# Side-chain swaps in a minibinder against a Lachnospira TetR-family regulator

The target was a TetR-family regulatory protein from Lachnospira, possibly just one of its domains.

Target sequence: MELKNIKINEKSEFTRKCIGEAIVILLKSTDFSRLKISDIVKKAGVSRTTFYKYYTTPYSVLKDYLSLMVSEYIVKGENLGQDKFFNYDHIIFSFNFFDRYAEFFLTLADNKLHSVLFEGINEFMINHLKPDKSISMYKLYSYAGALLNSFLKWEENGKKEKVEDIAVTLEGFIN

Starting binder sequence: DDDDDDDDEELEDLKYEVYREARKLYRKSKSFDKGLFKRAYKEAKKRYGGHISNKDIARIIAFAARNLKRELR

The two are predicted to dock like this:
Amino acid sequence: MELKNIKINEKSEFTRKCIGEAIVILLKSTDFSRLKISDIVKKAGVSRTTFYKYYTTPYSVLKDYLSLMVSEYIVKGENLGQDKFFNYDHIIFSFNFFDRYAEFFLTLADNKLHSVLFEGINEFMINHLKPDKSISMYKLYSYAGALLNSFLKWEENGKKEKVEDIAVTLEGFIN
Amino acid sequence: DDDDDDDDEELEDLKYEVYREARKLYRKSKSFDKGLFKRAYKEAKKRYGGHISNKDIARIIAFAARNLKRELR
Repeated sequence: MELKNIKINEKSEFTRKCIGEAIVILLKSTDFSRLKISDIVKKAGVSRTTFYKYYTTPYSVLKDYLSLMVSEYIVKGENLGQDKFFNYDHIIFSFNFFDRYAEFFLTLADNKLHSVLFEGINEFMINHLKPDKSISMYKLYSYAGALLNSFLKWEENGKKEKVEDIAVTLEGFIN
Repeated sequence: DDDDDDDDEELEDLKYEVYREARKLYRKSKSFDKGLFKRAYKEAKKRYGGHISNKDIARIIAFAARNLKRELR
């Protein structure tokens, strides 16, 4: 990637993160159905014009914010390899990585916005992993569901269980 | 109220540039303090013409600090 393109992407990512963070903050005190774009842009510190460069709806902001997290996840996890995605080390990495964004996940769950999360992880499984023909897509769908649901319950229950114990359970279940 | 979006757009580039300068200075000093953001503002302002009210300066600095703190989490 040329240096100029890196600089443009960096500003774009910064702005998109500002807008995504603003929605997460607003959802703590406002129902999703009542969100106004004027409140979002004010909280984000951006113009309405800038919002519409990237988004048409608040729902699309949430999807994009998750996609930014997934992009970071892919980069930080690249040394684990795709074939290790179904193993203990990858599950540990996933839980620890997304725990940094627990507020986002819990806020979406509290607002009954689980669809954003399922759409995002399924898109990731399909588009990023692109398994060869020897691997059933239903294995990937099953892993996505198990990972997401287990992570959400772990966060909702106050993270009482050790991630290591959860990873053993999930690895044994999927494999 | 009605024209706030246009005013915010005019300052958006400066807000981002102050954040970028603060990030650059932080990587060198590893100190997160008010002086960092004042220095970042002065550097970014060199490239930005026009008068900026004290209220807007405070908003720009607060914006940069909030976003750099988020990045460092």

All structures and binding effects here are model predictions, and experiments might show something different.

## N67→F

Binder N67, in helix 3, lay against target F14. N67→F was flagged as probably tighter than the starting design and became the running best.

The binder shifted on the target, and the new ring reached target F14, K17, C18 and E21, while binder R66 settled against E21. The larger, nonpolar side chain likely helped by covering a stretch of target helix that asparagine had only skirted.

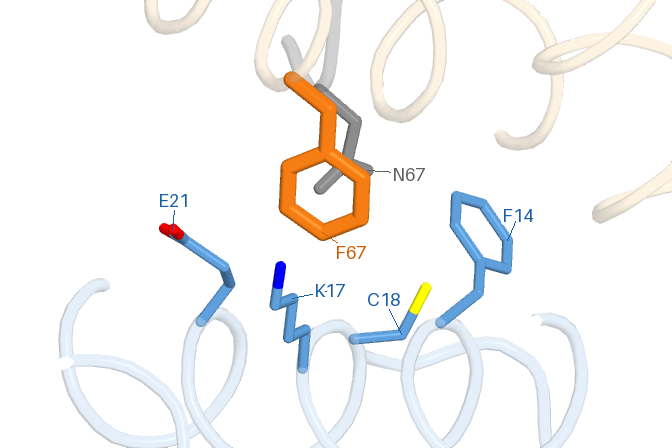
N67→F beside target F14, K17, C18 and E21, with the old binder laid onto the new pose, the old side chain gray, the new one orange and target residues blue. Here and below, any dashes link polar atoms that lie close in one sampled model; a bond that most other predictions lack is treated as absent in the text.

## Y16→D + F67→Q

Binder Y16, in helix 1, rested against target E10, K11 and F14 and hydrogen-bonded to E10. Binder F67 covered target F14, K17, C18 and E21. The Y16→D + F67→Q mutant showed much poorer predicted binding and was dropped.

It could not be placed reliably on the target. Losing both rings around target F14 was a plausible cause, though their separate costs were unknown.

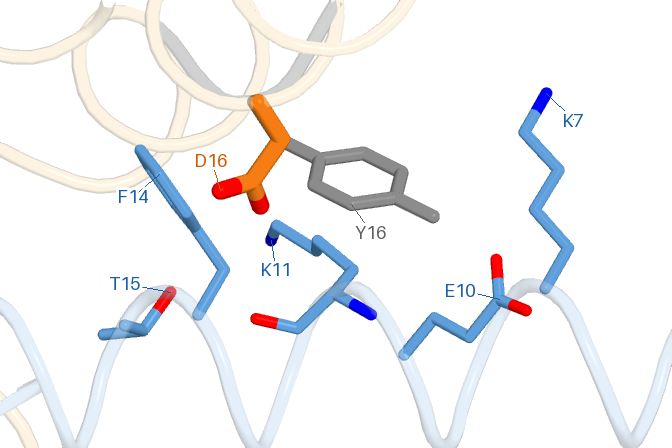
Y16→D near target E10, K11 and F14, with the mutant laid onto the earlier design's pose.

## E9→M

Binder E9, in helix 1, had no lasting partner on the target in the running best. E9→M was predicted to be roughly binding-neutral and was not kept.

Methionine found no partner either. A nonpolar side chain presumably had little to offer without a surface to bury itself against.

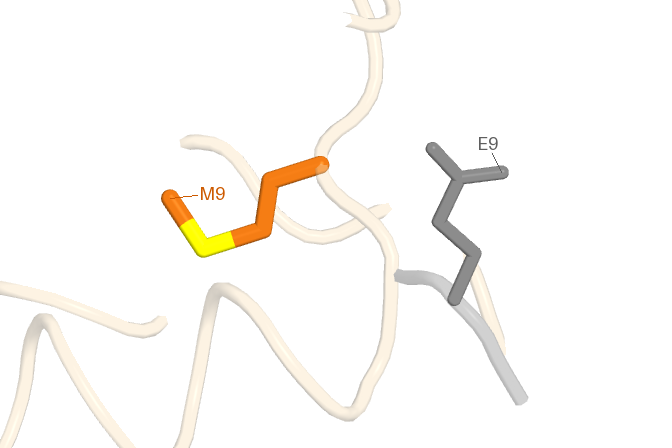
E9→M, with the old binder laid onto the new pose and no target residue near enough to draw.

## R66→P + R73→H

Binder R66, in helix 3, formed salt bridges with target E21 and E103 and touched I25. Binder R73, at the chain's end, paired with target D99 and lay along R100. With R66→P + R73→H, the modelled binder held the target less firmly, so both arginines stayed.

Proline made no lasting contact, and histidine hydrogen-bonded to target R100 but lost D99. The lost charge pairs probably mattered, and proline, which lacks a backbone NH, may also have strained the helix.

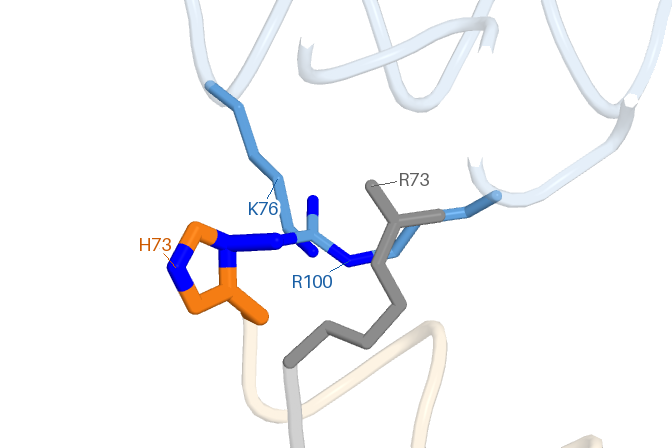
R73→H near target K76 and R100, with the old binder laid onto the new pose.

## F67→T

Binder F67 spanned target F14, K17, C18 and E21. F67→T came out as probably looser than the running best and was set aside.

Threonine reached only target F14, and binder R66 no longer lay against E21. A new salt bridge from binder E71 to target K17 apparently could not replace the surface the ring had covered.

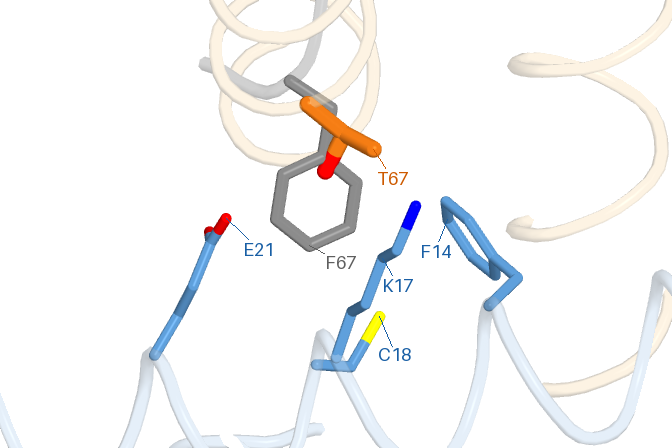
F67→T beside target F14, K17, C18 and E21.

## Y19→F + E71→Q

Binder Y19, in helix 1, leaned on target F14, while binder E71, in helix 3, only grazed target R100. The Y19→F + E71→Q mutant showed poorer computed binding and was discarded.

Phenylalanine kept the F14 contact, and glutamine hydrogen-bonded to target E72. Helix 1 exchanged several polar contacts, with binder E12 and K15 losing their bonds to the backbone of target S47 and A44. These mixed changes did not clearly explain the result.

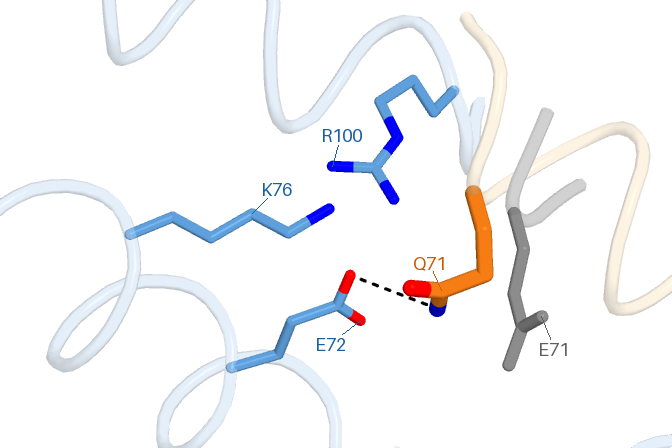
E71→Q near target E72, K76 and R100.

## F63→Y

Binder F63, in helix 3, sat against target C18. F63→Y was a predicted gain for binding and joined F67 in the running best.

Tyrosine kept C18, added target E21 and hydrogen-bonded to the backbone of target K43. Binder R59 also came to rest on target G45. The hydroxyl likely suited this spot because it found a backbone partner while the ring preserved the nonpolar contact.

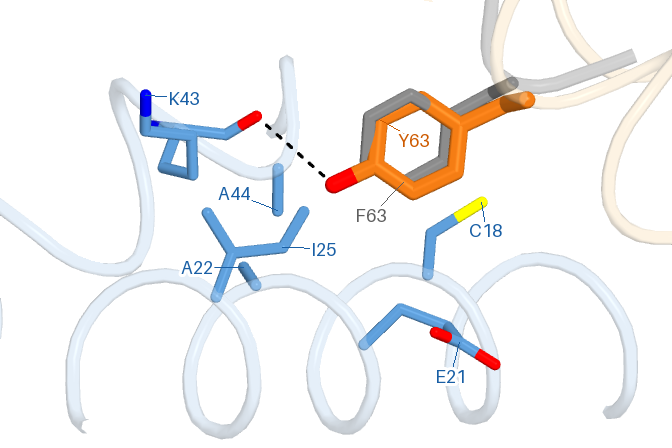
F63→Y among target C18, E21, K43 and A44.

## F67→T alongside Y63

Binder F67 still touched target F14, K17, C18 and E21, now with Y63 one helical turn away. With F67→T, the binder was predicted to hold the target far less firmly, and F67 was retained.

Threonine again reached only F14. Binder R59 also left target G45, and binder R66 lost its salt bridge to target E103. This suggested that the ring helped seat its neighbours along helix 3, a job Y63 could not take over.

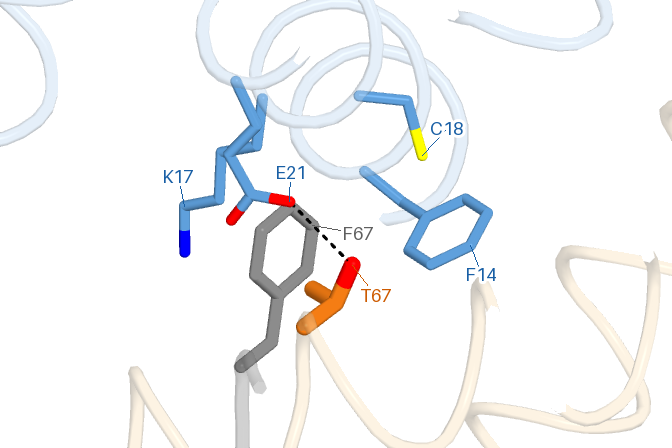
F67→T next to target F14, K17, C18 and E21.

## D13→R + E71→L

Binder D13, in helix 1, formed a salt bridge with target K11, and binder E71 brushed target K76 and R100. D13→R + E71→L was flagged as probably much looser than the running best and went no further.

No dependable bound arrangement emerged. Arginine would have set a positive charge against K11, and leucine would have removed a negative one near basic target residues. Either could have contributed.

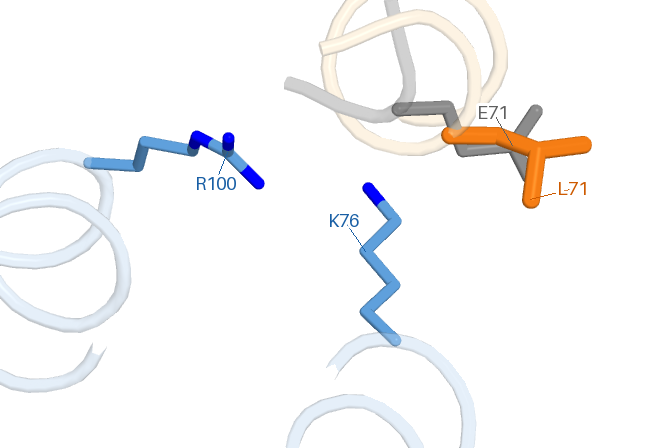
E71→L near target K76 and R100.

## R23→V + F67→L

Binder R23, in helix 1, paired with target E10, while binder F67 occupied the patch around target F14 and C18. The R23→V + F67→L mutant showed much poorer predicted binding and was not carried forward.

The binder moved, bringing valine against target I6 and I8. Leucine touched target F14 and K17 but missed C18 and E21. Nonpolar character alone may have been insufficient at position 67, although the lost salt bridge could also have been responsible.

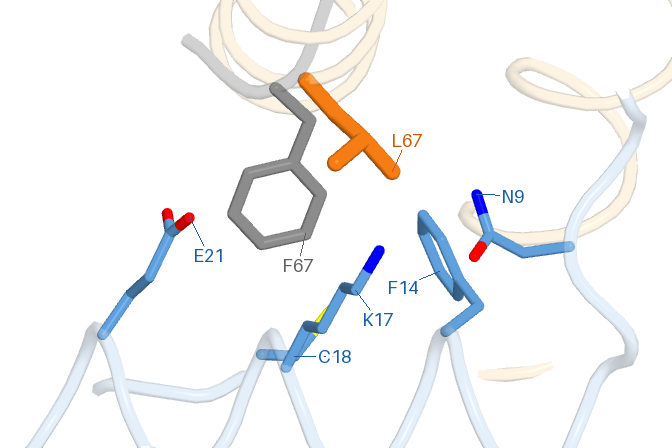
F67→L beside target F14, K17, C18 and E21.

## K15→Q + Y16→F

In helix 1, binder K15 touched target F14 and hydrogen-bonded to the backbone of A44. Binder Y16 lay against target E10, K11 and F14, with a hydrogen bond to E10. K15→Q + Y16→F was a computed gain for binding, and both swaps entered the running best.

Glutamine bonded to the backbone of target G45, and phenylalanine kept the ring contacts without the hydroxyl. Nearby, binder D8 gained hydrogen bonds to target S47 and T49, and binder E12 moved from target V46 and S47 toward K11. Helix 1 may have found a better seat, but neither swap could be credited alone.

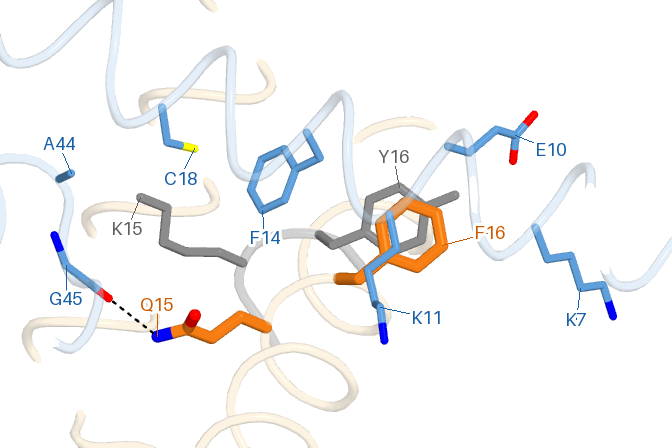
K15→Q + Y16→F among target E10, K11, F14, A44 and G45.

## R70→Y

Binder R70, in helix 3, formed a salt bridge with target E21, hydrogen-bonded to Y65 and lay against Y101. With R70→Y, the modelled binder held the target far less firmly, so arginine stayed.

Tyrosine kept only the Y101 contact, and distant binder D8 lost its hydrogen bonds. The site seemed to need arginine's combination of reach, positive charge and hydrogen-bond donors, which a ring could not supply.

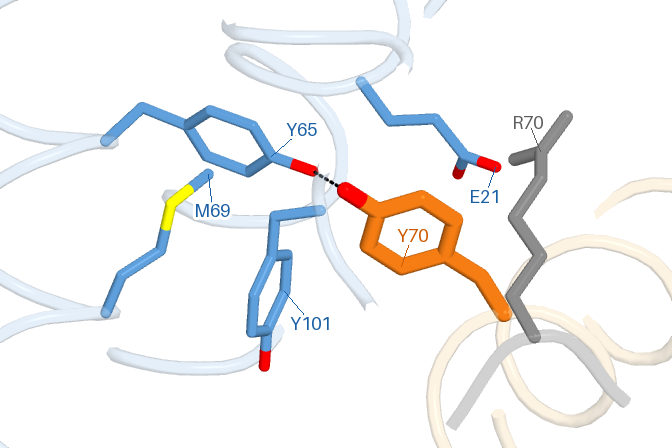
R70→Y near target E21, Y65 and Y101, with the old binder laid onto the new pose.

## Y19→V + R73→Q

Binder Y19 rested on target F14. Binder R73 gripped target D99 through a salt bridge and a backbone hydrogen bond, and also touched R100. Y19→V + R73→Q came out as probably much looser than the running best and was rejected.

Valine still met F14, but glutamine only skimmed target K76 and R100. Losing the D99 anchor was a likely cost, though the smaller side chain at position 19 may have added to it.

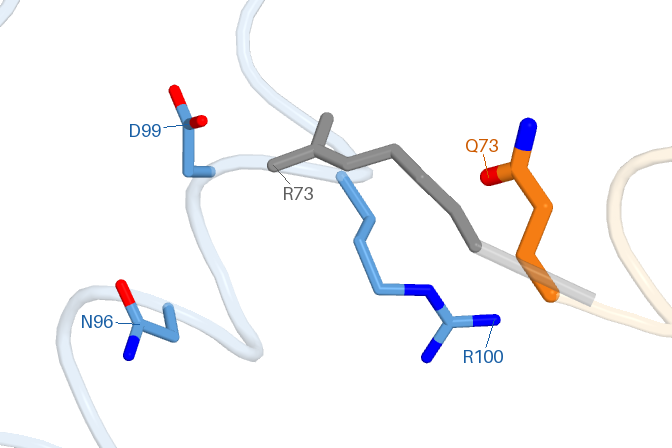
R73→Q near target N96, D99 and R100.

## E12→Y + F16→I

Binder E12, in helix 1, hydrogen-bonded to target T15 and Y54, paired with K53 and touched K11. Binder F16 covered target E10, K11 and F14. The E12→Y + F16→I mutant showed much poorer computed binding and was dropped.

Tyrosine bonded to target T15 and the backbone of K11 but lost K53 and Y54, while isoleucine fell short of E10. Binder D8 and Q15 lost their hydrogen bonds too, suggesting that the pair had unsettled this stretch of helix 1.

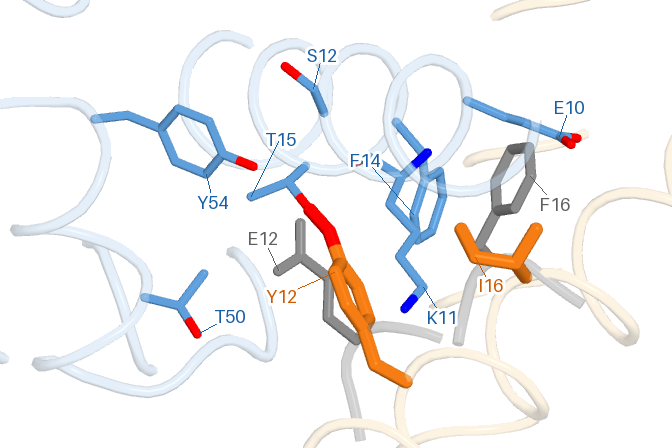
E12→Y + F16→I among target E10, K11, F14, T15 and Y54.

## F16→E + R73→N

Binder F16 lay across target E10, K11 and F14, and binder R73 held target D99 and R100. F16→E + R73→N was a large predicted loss for binding, leaving the running best unchanged.

The mutant had no trustworthy position on the target. Glutamate would have replaced a ring with a negative charge near target E10, and the short, neutral asparagine could not form a salt bridge with D99. Widely separated parts of the interface had probably weakened together.

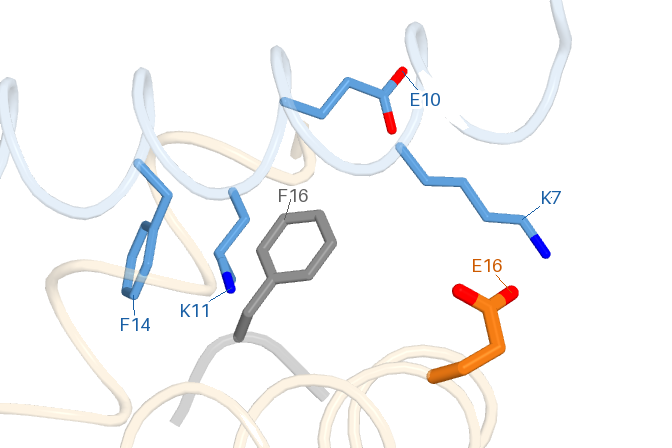
F16→E near target E10, K11 and F14, with the mutant laid onto the earlier design's pose.

## E12→L + R66→E

Binder E12 made polar links to target T15, K53 and Y54, and binder R66 bridged target E21 and E103. With E12→L + R66→E, the binder was expected to hold the target far less firmly, and neither swap was kept.

Leucine lay against target F14, T15 and V46 but could not reproduce the polar links. Glutamate at position 66 found no lasting partner, plausibly because the two target glutamates repelled it. The cost could not be divided between the swaps.

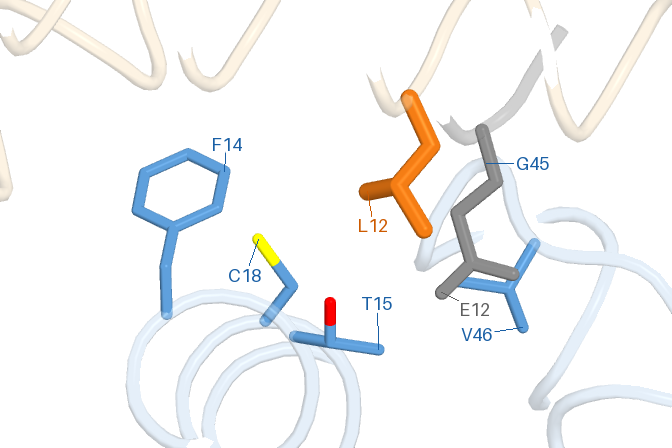
E12→L among target F14, T15 and V46, with the old binder laid onto the new pose.

## F16→L

Binder F16 pressed against target E10, K11 and F14. F16→L was flagged as probably looser than the running best, so the ring stayed.

Leucine touched the same residues, but binder F67 lost target F14 and binder Y63 lost its bond to the backbone of target K43. A flat ring at position 16 may have positioned the binder in a way that a branched side chain could not, even with the same neighbours.

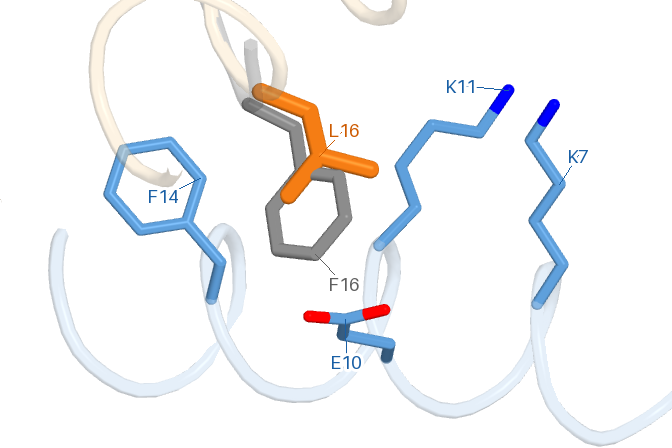
F16→L beside target K7, E10, K11 and F14.

## Q15→T

Binder Q15 hydrogen-bonded to the backbone of target G45. The Q15→T mutant showed much poorer predicted binding and was set aside.

Threonine touched target F14 instead. Binder D8 lost its bonds to target S47 and T49, and binder E12 turned back toward target V46 and S47. Threonine was probably too short to reach the backbone around target A44 and G45, as both lysine and glutamine had done.

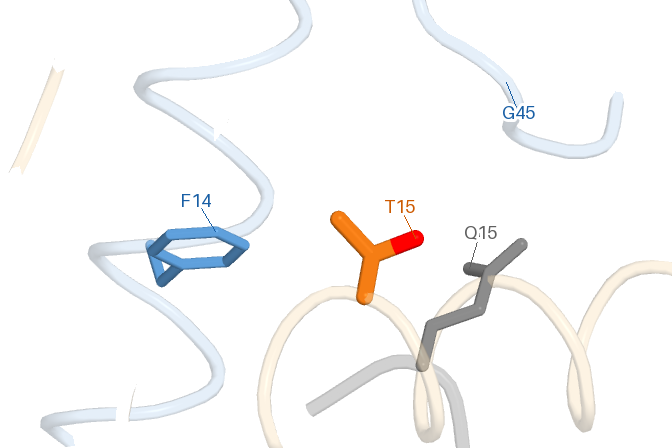
Q15→T near target F14 and G45.

## The resulting design

The best design overall carried K15→Q + Y16→F + F63→Y + N67→F. It was predicted to bind far better than the start, with a confidently modelled interface.

Final binder sequence: DDDDDDDDEELEDLQFEVYREARKLYRKSKSFDKGLFKRAYKEAKKRYGGHISNKDIARIIAYAARFLKRELR

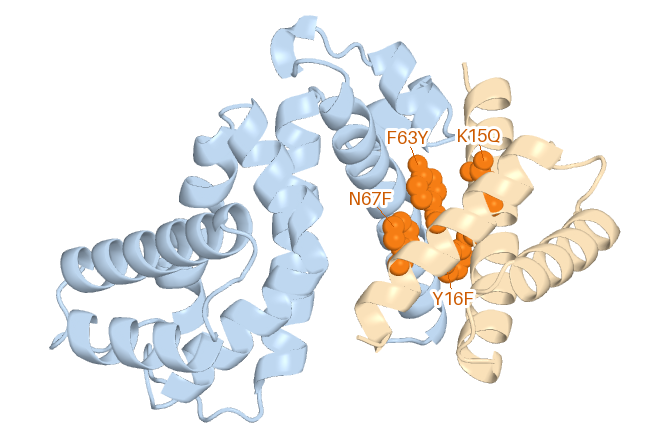
The whole final complex, with the target pale blue, the binder pale orange and side chains that differ from the start as orange spheres.

## What this target wants from a binder

The predictions favor aromatic rings around target F14 and C18. Binder position 67 did best with phenylalanine, which spanned F14, K17, C18 and E21. Position 16 preferred phenylalanine to leucine, and position 63 benefited from a tyrosine that also bonded to the backbone of target K43. Binder Y19 added cover on F14, but was never swapped alone.

Along helix 3 and the chain's end, they favor arginines facing the target's acidic residues: binder R66 for E21 and E103, R70 for E21, and R73 for D99. Only R70 was tested in isolation.

In helix 1, they favor a long polar side chain at position 15, such as glutamine, that can reach the backbone of target G45. With less direct evidence, they also favor keeping binder D8 for target S47 and T49, E12 for T15, K53 and Y54, and D13 for K11.

The models argue against shrinking the rings at positions 16 and 67, shortening position 15, removing or reversing paired charges, and putting proline in helix 3. Added nonpolar bulk brought no predicted benefit at position 9, where it met no target surface.